# Shaping a minibinder for a staphylococcal PHP domain protein

The starting design is an 82-residue minibinder that sits against a strand and a helix of its target, a PHP domain-containing protein from Staphylococcus.

Target sequence: MKELGVLNHNEINKKLSTEDAYKRARPSHVTLIVQNQQGLKNLFKIVSASLVKYFYRTPRIPRSLLDEYREGLLVGT

Starting binder: PIIYADPLSKEFAELFAQEPKSEEDEDRALERLRELGRKFARENGISDSSKTYEIEVNLGFGLTLVFDAKTNEVISAMLEIN

Modelled complex:
Amino acid sequence: MKELGVLNHNEINKKLSTEDAYKRARPSHVTLIVQNQQGLKNLFKIVSASLVKYFYRTPRIPRSLLDEYREGLLVGT
Amino acid sequence: PIIYADPLSKEFAELFAQEPKSEEDEDRALERLRELGRKFARENGISDSSKTYEIEVNLGFGLTLVFDAKTNEVISAMLEIN
């Protein structure tokens, strides 16, 4: 259920791919704070992918994207 | 001082739309951030007596970039996701 980033929950049925599930989950509030230069580079990649790959009405951040680029970031809720 | 820039948001959004694919791309992206920060700090009269300045960028989520006023390098950032 946590495959698609920071979204709170996911309504899954047989016809939805992992790629599309991020569109149905309700976003949660998350704050990312850069701690070092590696974190800054990683934040850049997160923002870029959110704008290019995972945009749906607003930029979205799948949990897997955050998990991949977490180094150097503080994650708050 | 804080710089609010709806036209600036567009320039930053265009920069972020270039996905880095290599370490070289990552380094280039940081340099582009520095250059864009310098441009907007100059246009907004940020003085040498400042230690830092902030640019708030609206990308659909809130992005705050903190720059060193002397080097114009990004030294911190915060992304708020709703």
């Amino acid at each position: 259920m946590k495959e698609l980033g920071v979204l709170n929950h996911n309504e899954i049925n047989k016809k939805l791919s992992t790629e599309d599930a991020y569109k149905r989950a309700r976003p949660s509030h998350v704050t990312l704070i850069v701690q070092n230069q590696q974190g800054l580079k990683n934040l850049f990649k997160i923002v870029s992918a959110s704008l290019v790959k995972y945009f749906y009405r607003t930029p979205r951040i799948p949990r897997s994207l955050l998990d991949e680029y977490r180094e150097g970031l503080l994650v708050g809720t | 001082p804080i710089i609010y820039a709806d036209p600036l948001s567009k320039e930053f959004a265009e920069l972020f739309a270039q996905e880095p694919k290599s370490e070289e791309d990552e380094d280039r992206a940081l340099e582009r951030l520095r250059e864009l920060g310098r441009k907007f700090a100059r246009e907004n009269g940020i003085s040498d007596s400042s230690k830092t300045y902030e640019i708030e960028v609206n990308l659909g989520f809130g992005l705050t970039l903190v720059f060193d006023a002397k080097t114009n390098e990004v030294i911190s950032a915060m992304l708020e996701i709703n």

The binder's last strand pairs with the target's strand, forming backbone hydrogen bonds from binder A77, L79 and I81 to target V34, L32 and V30, respectively. Binder loops and the second helix cover the target's helical face around L40, F44 and V47, with salt bridges to nearby target lysines. All structures here are predicted, and every effect on binding is computed from them, not measured.

Each mutant is made from and compared with the baseline, the best design so far. Swaps always refer to the binder.

## The paired strand and its surroundings

Problem: L79 lies midway along the binder's pairing strand. What does L79D do?

Solution: Predicted binding is far weaker. Leucine nestles against target L32, L43 and V47. Aspartate keeps the backbone bond and contact with L32 but loses both helix residues. Putting a short, charged side chain among these hydrophobic groups is probably costly.

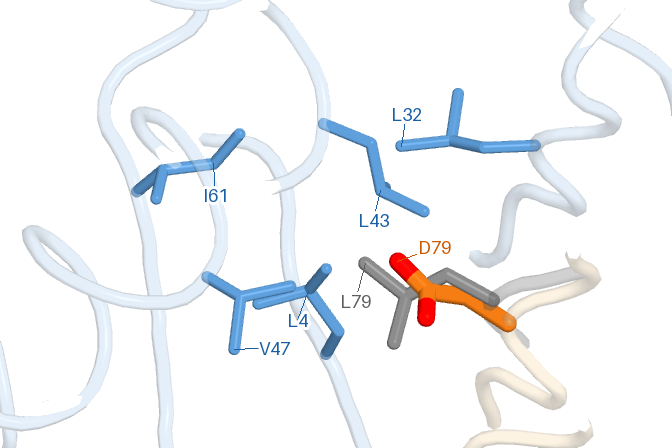
L79D near target L32, L43 and V47, with the old side chain gray, the new one orange and target residues blue. These views use one predicted model apiece and draw its polar contacts as dashes; the discussion ignores those that don't recur across predictions.

Problem: What happens with L33V in the second helix and I81H in the pairing strand?

Solution: The mutant scores below the baseline. V33 still touches target F44. Histidine at 81 gives up target L32 and I61 for E3 and H29, and though it still hydrogen-bonds to V30, the backbone pairing there is gone. That disruption is a plausible cause, but the swaps are not tested separately.

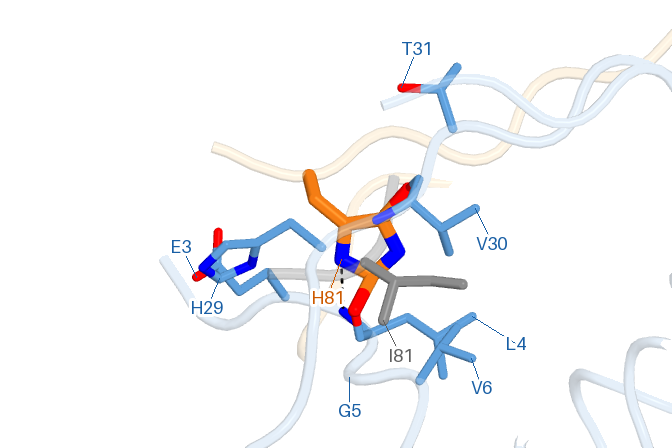
I81H with target E3, H29, V30 and T31.

Problem: How does L33W fare together with N82Y at the binder's C-terminus?

Solution: The pair is expected to hurt. Tryptophan reaches target L40 as well as F44, while tyrosine stays against target H29 but loses asparagine's hydrogen bond to it. Either the added bulk or the missing bond could be responsible.

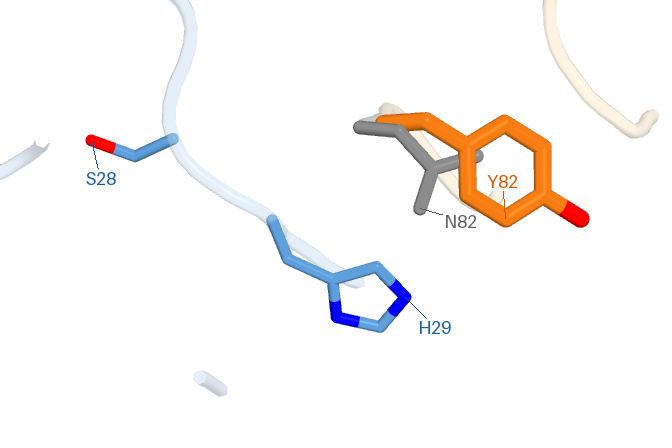
N82Y beside target S28 and H29.

Problem: What follows from A17G in a loop and A77Y in the pairing strand?

Solution: The mutant scores far below the baseline, and its placement on the target cannot be reliably predicted. Originally A17 only grazes target S48 and V52, while A77 rests against target V34. Tyrosine may crowd the paired strands, or glycine may loosen the loop; neither can be singled out.

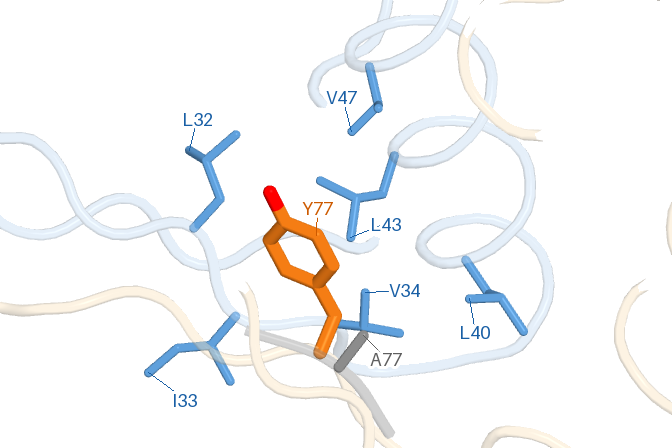
A77Y laid onto the earlier design's pose, near target L32, V34, L40 and L43.

Problem: What is the effect of E23K in the second helix with M78F in the pairing strand?

Solution: Predicted binding is about the same, so neither swap is kept. Position 23 has no lasting target contact with either charge. Phenylalanine at 78 lies against target I33 where methionine meets T31, and binder S76 gains a hydrogen bond to the backbone of target V34.

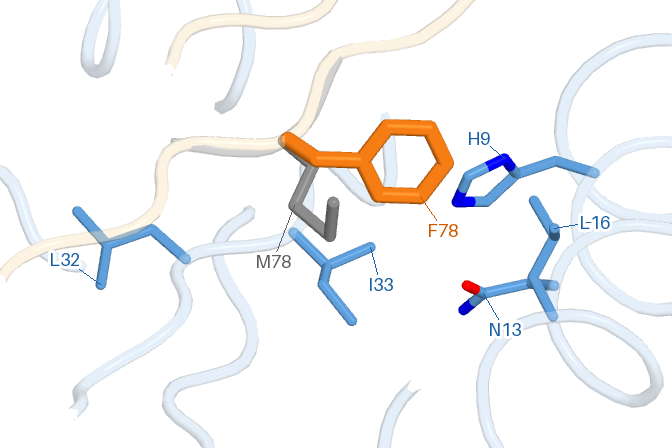
M78F near target L32 and I33, with the old binder laid onto the new pose.

## The loops and the hydrophobic seam

Problem: F16 sits in a binder loop over the target helix. How does F16D compare?

Solution: The modelled interaction gets weaker. Phenylalanine covers target F44 and V47 and makes a backbone hydrogen bond to S48. Aspartate merely brushes target S48 and V52, and the binder shifts. The ring likely helps anchor this loop on a nonpolar surface that offers a carboxylate little.

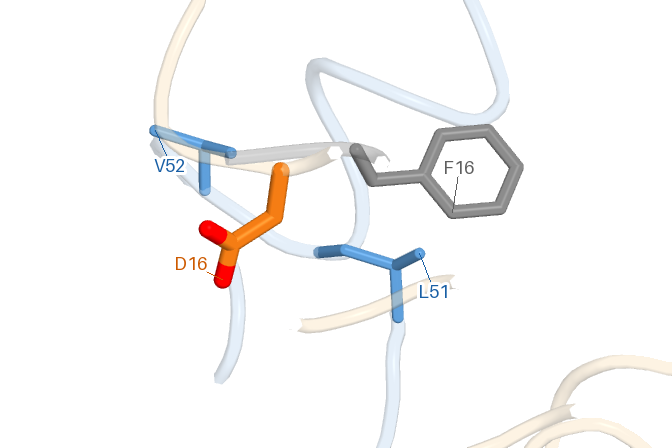
F16D near target L51 and V52, with the old binder laid onto the new pose.

Problem: What does N82R do at the end of the chain?

Solution: It scores level with the baseline and is set aside. Arginine loses the hydrogen bond to target H29 and only skims K2, G5 and H29. That bond therefore seems dispensable, which makes it a less convincing explanation for the earlier L33W and N82Y result.

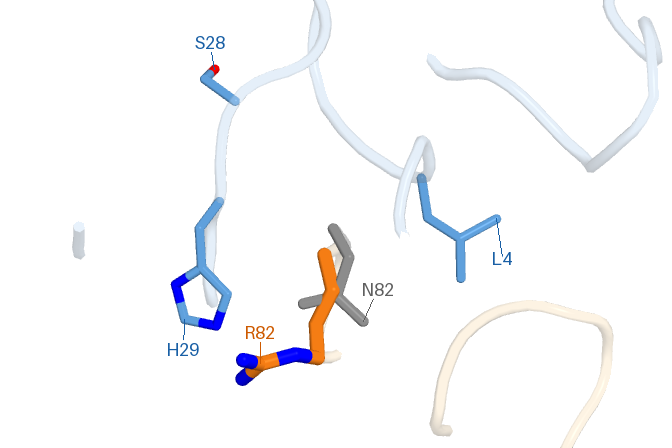
N82R with target L4, S28 and H29.

Problem: Back on the pairing strand, how does L79F fare?

Solution: This swap is expected to hurt. Phenylalanine retains leucine's partners and adds target I46, but binder F61 loses target S50 and I61, and binder I81 no longer rests on target V30. The larger ring appears to displace its neighbours. Together with L79D, this suggests that the site selects for both hydrophobicity and size.

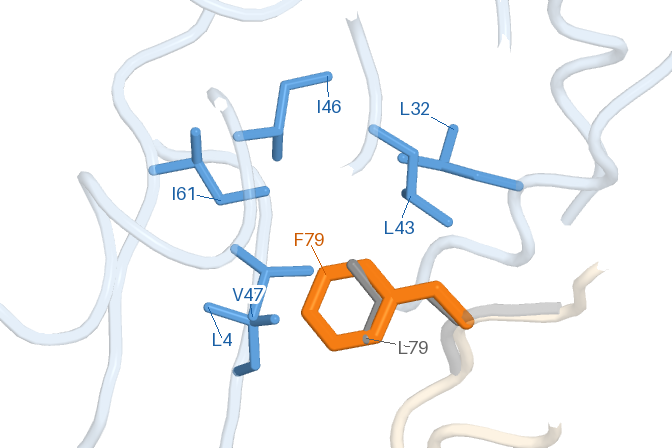
L79F among target L32, L43, I46 and V47.

Problem: Binder F61 projects from another loop. What does F61W change?

Solution: The modelled interaction is essentially unchanged, and phenylalanine stays. Tryptophan keeps target S50, P59 and I61, adds R60 and hydrogen-bonds to the P59 backbone. However, it leaves target V47, and binder I81 loses target I61. Gains and losses may cancel.

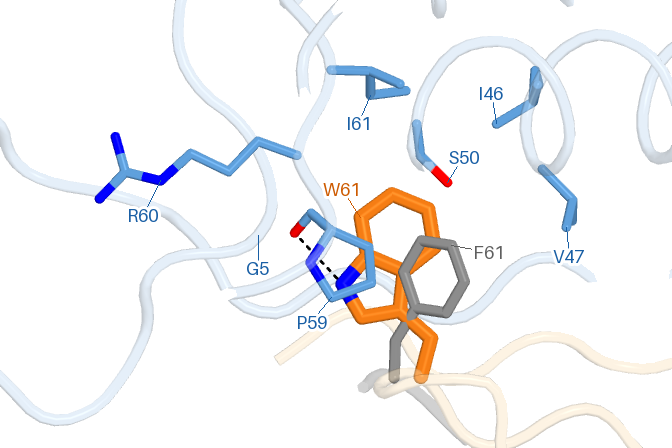
F61W near target V47, S50, P59, R60 and I61.

Problem: What happens with A77V in the pairing strand?

Solution: The mutant scores about the same and is not carried forward. The binder shifts so that V77 pairs with target L32 instead of V34 and touches L32, L43 and V47. These are the baseline partners of binder L79, which suggests that the strand slides by two residues. Similar outcomes can hide different arrangements.

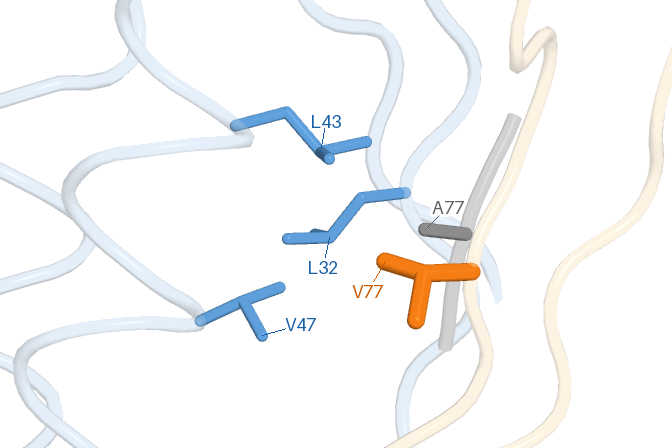
A77V with target L32, L43 and V47, the old binder laid onto the new pose.

## The binder's body and the helical face

Problem: E56 belongs to the binder's second strand. What does E56V do?

Solution: Predicted binding is stronger, and this mutant becomes the baseline. Neither side chain makes steady contact with the target, so contacts do not explain the gain. Valine's branched side chain generally suits strands and might steady the binder's fold.

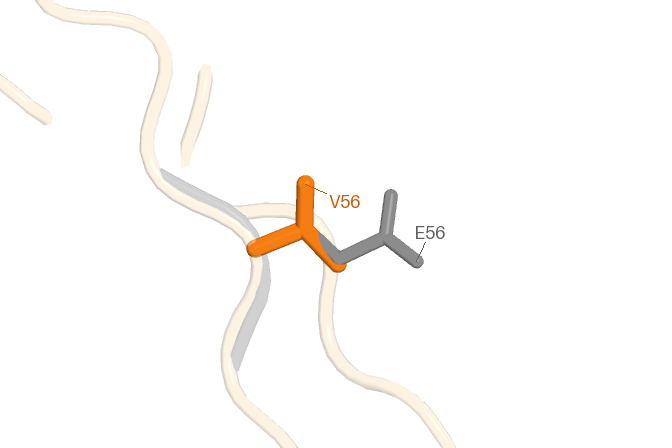
E56V, with no target residue close enough to be drawn.

Problem: With E56V in place, what comes of L15P in a loop and D27S in the second helix?

Solution: The pair is expected to help, and both swaps join the baseline. Proline only grazes target F44, which leucine contacts more fully, and serine gives up the salt bridge to target K41. Nearby, binder E19 trades target V52 for A49, and binder F16 rests against target S48 but loses its hydrogen bond there. These changes do not clearly explain the gain. Proline might stiffen the loop usefully, but neither swap can take the credit alone.

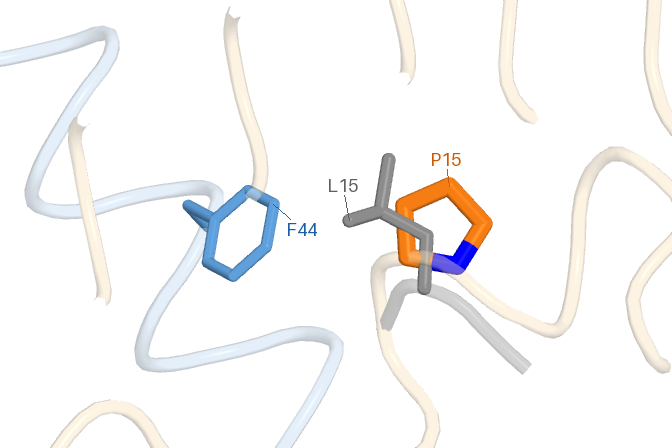
L15P beside target F44.

Problem: How does L30H, also in the second helix, compare?

Solution: The modelled interaction gets stronger, so H30 is carried forward. In the current baseline, L30 only brushes target L40, whereas histidine lies against both L40 and F44. Binder L65 and V74 also gain contact with target F44 as binder P20 and A29 lose it, and binder F16 recovers its backbone bond to target S48. The flat histidine ring may fit this patch better than leucine does.

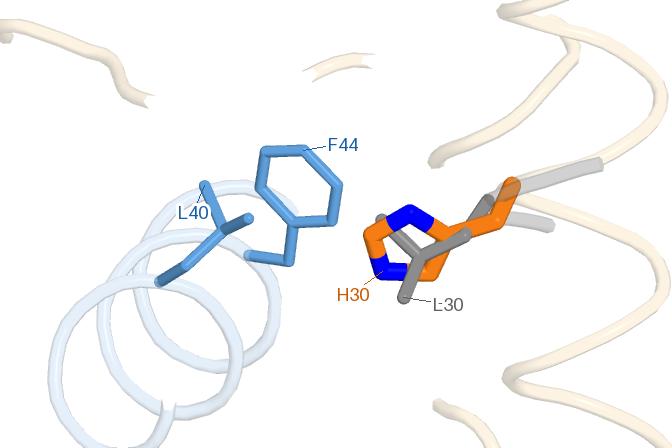
L30H with target L40 and F44.

## The ends of the paired strand and its neighbour

Problem: What does N82Q do at the C-terminus?

Solution: Predicted binding holds steady, and asparagine is retained. The longer glutamine still hydrogen-bonds to target H29 but no longer lies against it. As with arginine, the terminal position appears tolerant.

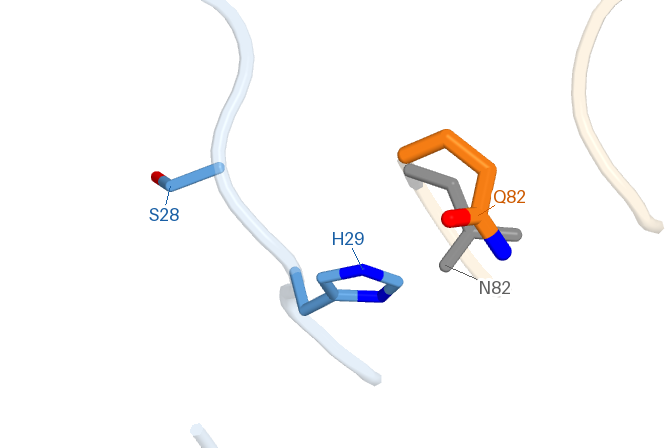
N82Q beside target S28 and H29.

Problem: One residue earlier, how does I81W fare?

Solution: It scores far below the baseline. Tryptophan preserves the backbone pairing with target V30 and the contacts with V30 and I61, and adds a backbone hydrogen bond to H29. Yet binder F61 loses target S50 and I61, and binder L79 no longer presses against target L32. As with L79F, a bulky ring seems to disturb the surrounding hydrophobic cluster.

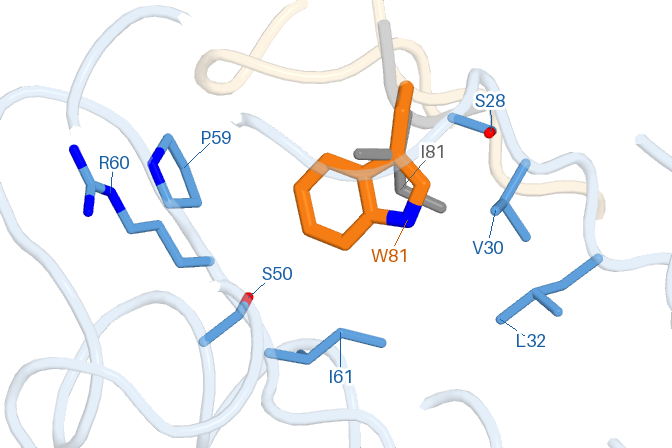
I81W among target V30, L32, S50 and I61.

Problem: L63 lies in the binder's third strand. What is the effect of L63K?

Solution: The modelled interaction gets much weaker. Leucine only just reaches target L43, while lysine extends to target S50 and L51 and hydrogen-bonds to the P59 backbone. The binder shifts, its L33 leaving target F44 and its F61 leaving target V47. A charge is probably hard to accommodate at this nonpolar site, despite the new contacts.

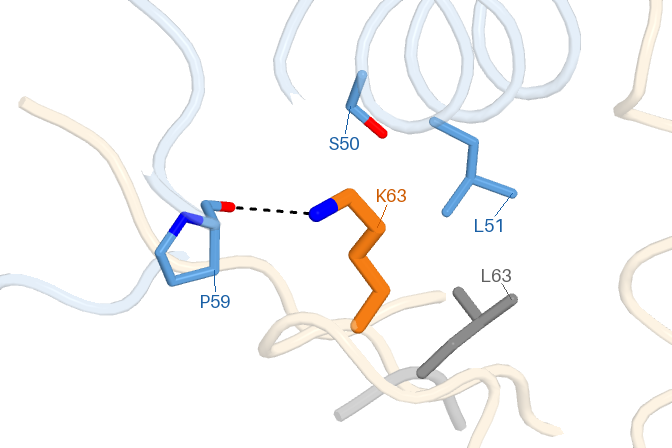
L63K near target S50, L51 and P59, with the old binder laid onto the new pose.

Problem: What does S76G do near the start of the pairing strand?

Solution: Predicted binding is far weaker. Serine lightly touches target V34 and L40, and glycine makes no lasting contact. The binder shifts, and its E19 no longer lies against target K53. These modest losses hardly explain so large an effect; glycine's flexibility may unsettle the strand.

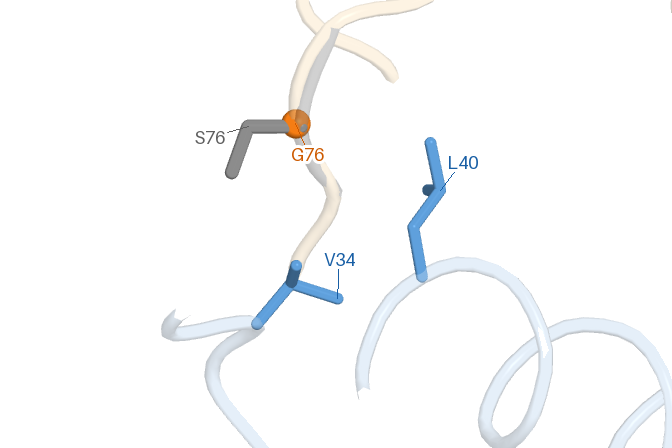
S76G with target V34 and L40.

## What this target wants from a binder

The best design overall carries L15P, D27S, L30H and E56V. It scores far above the start, and its interface is predicted with confidence.

Final binder: PIIYADPLSKEFAEPFAQEPKSEEDESRAHERLRELGRKFARENGISDSSKTYEIVVNLGFGLTLVFDAKTNEVISAMLEIN

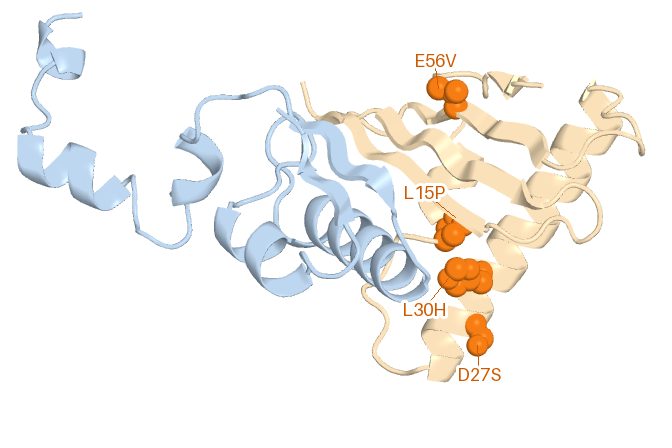
The final complex, with the target pale blue, the binder pale orange and side chains that differ from the start as orange spheres.

The predictions favor a binder strand that pairs with target V30, L32 and V34 and carries medium-sized aliphatic side chains at 79 and 81. Binder L79 meets target L32, L43 and V47, while binder I81 meets target V30 and I61. An aromatic at binder position 61, either phenylalanine or tryptophan, completes this cluster.

Over the target helix, the models favor covering L40, F44 and V47 with binder F16 and H30, supported by the nonpolar L33, L65 and V74. Binder E19 and E26 retain salt bridges to target K53 and K45, although their contribution is untested. Valine at binder position 56 is preferred to glutamate, and the combination of P15 and S27 is favored even at the price of a salt bridge. Binder position 82 accepts asparagine, glutamine or arginine.

The predictions argue against aspartate at binder positions 16 and 79, lysine at 63, glycine at 76, and large aromatic rings at 79 and 81. Where a swap adds a contact, check what its neighbours lose.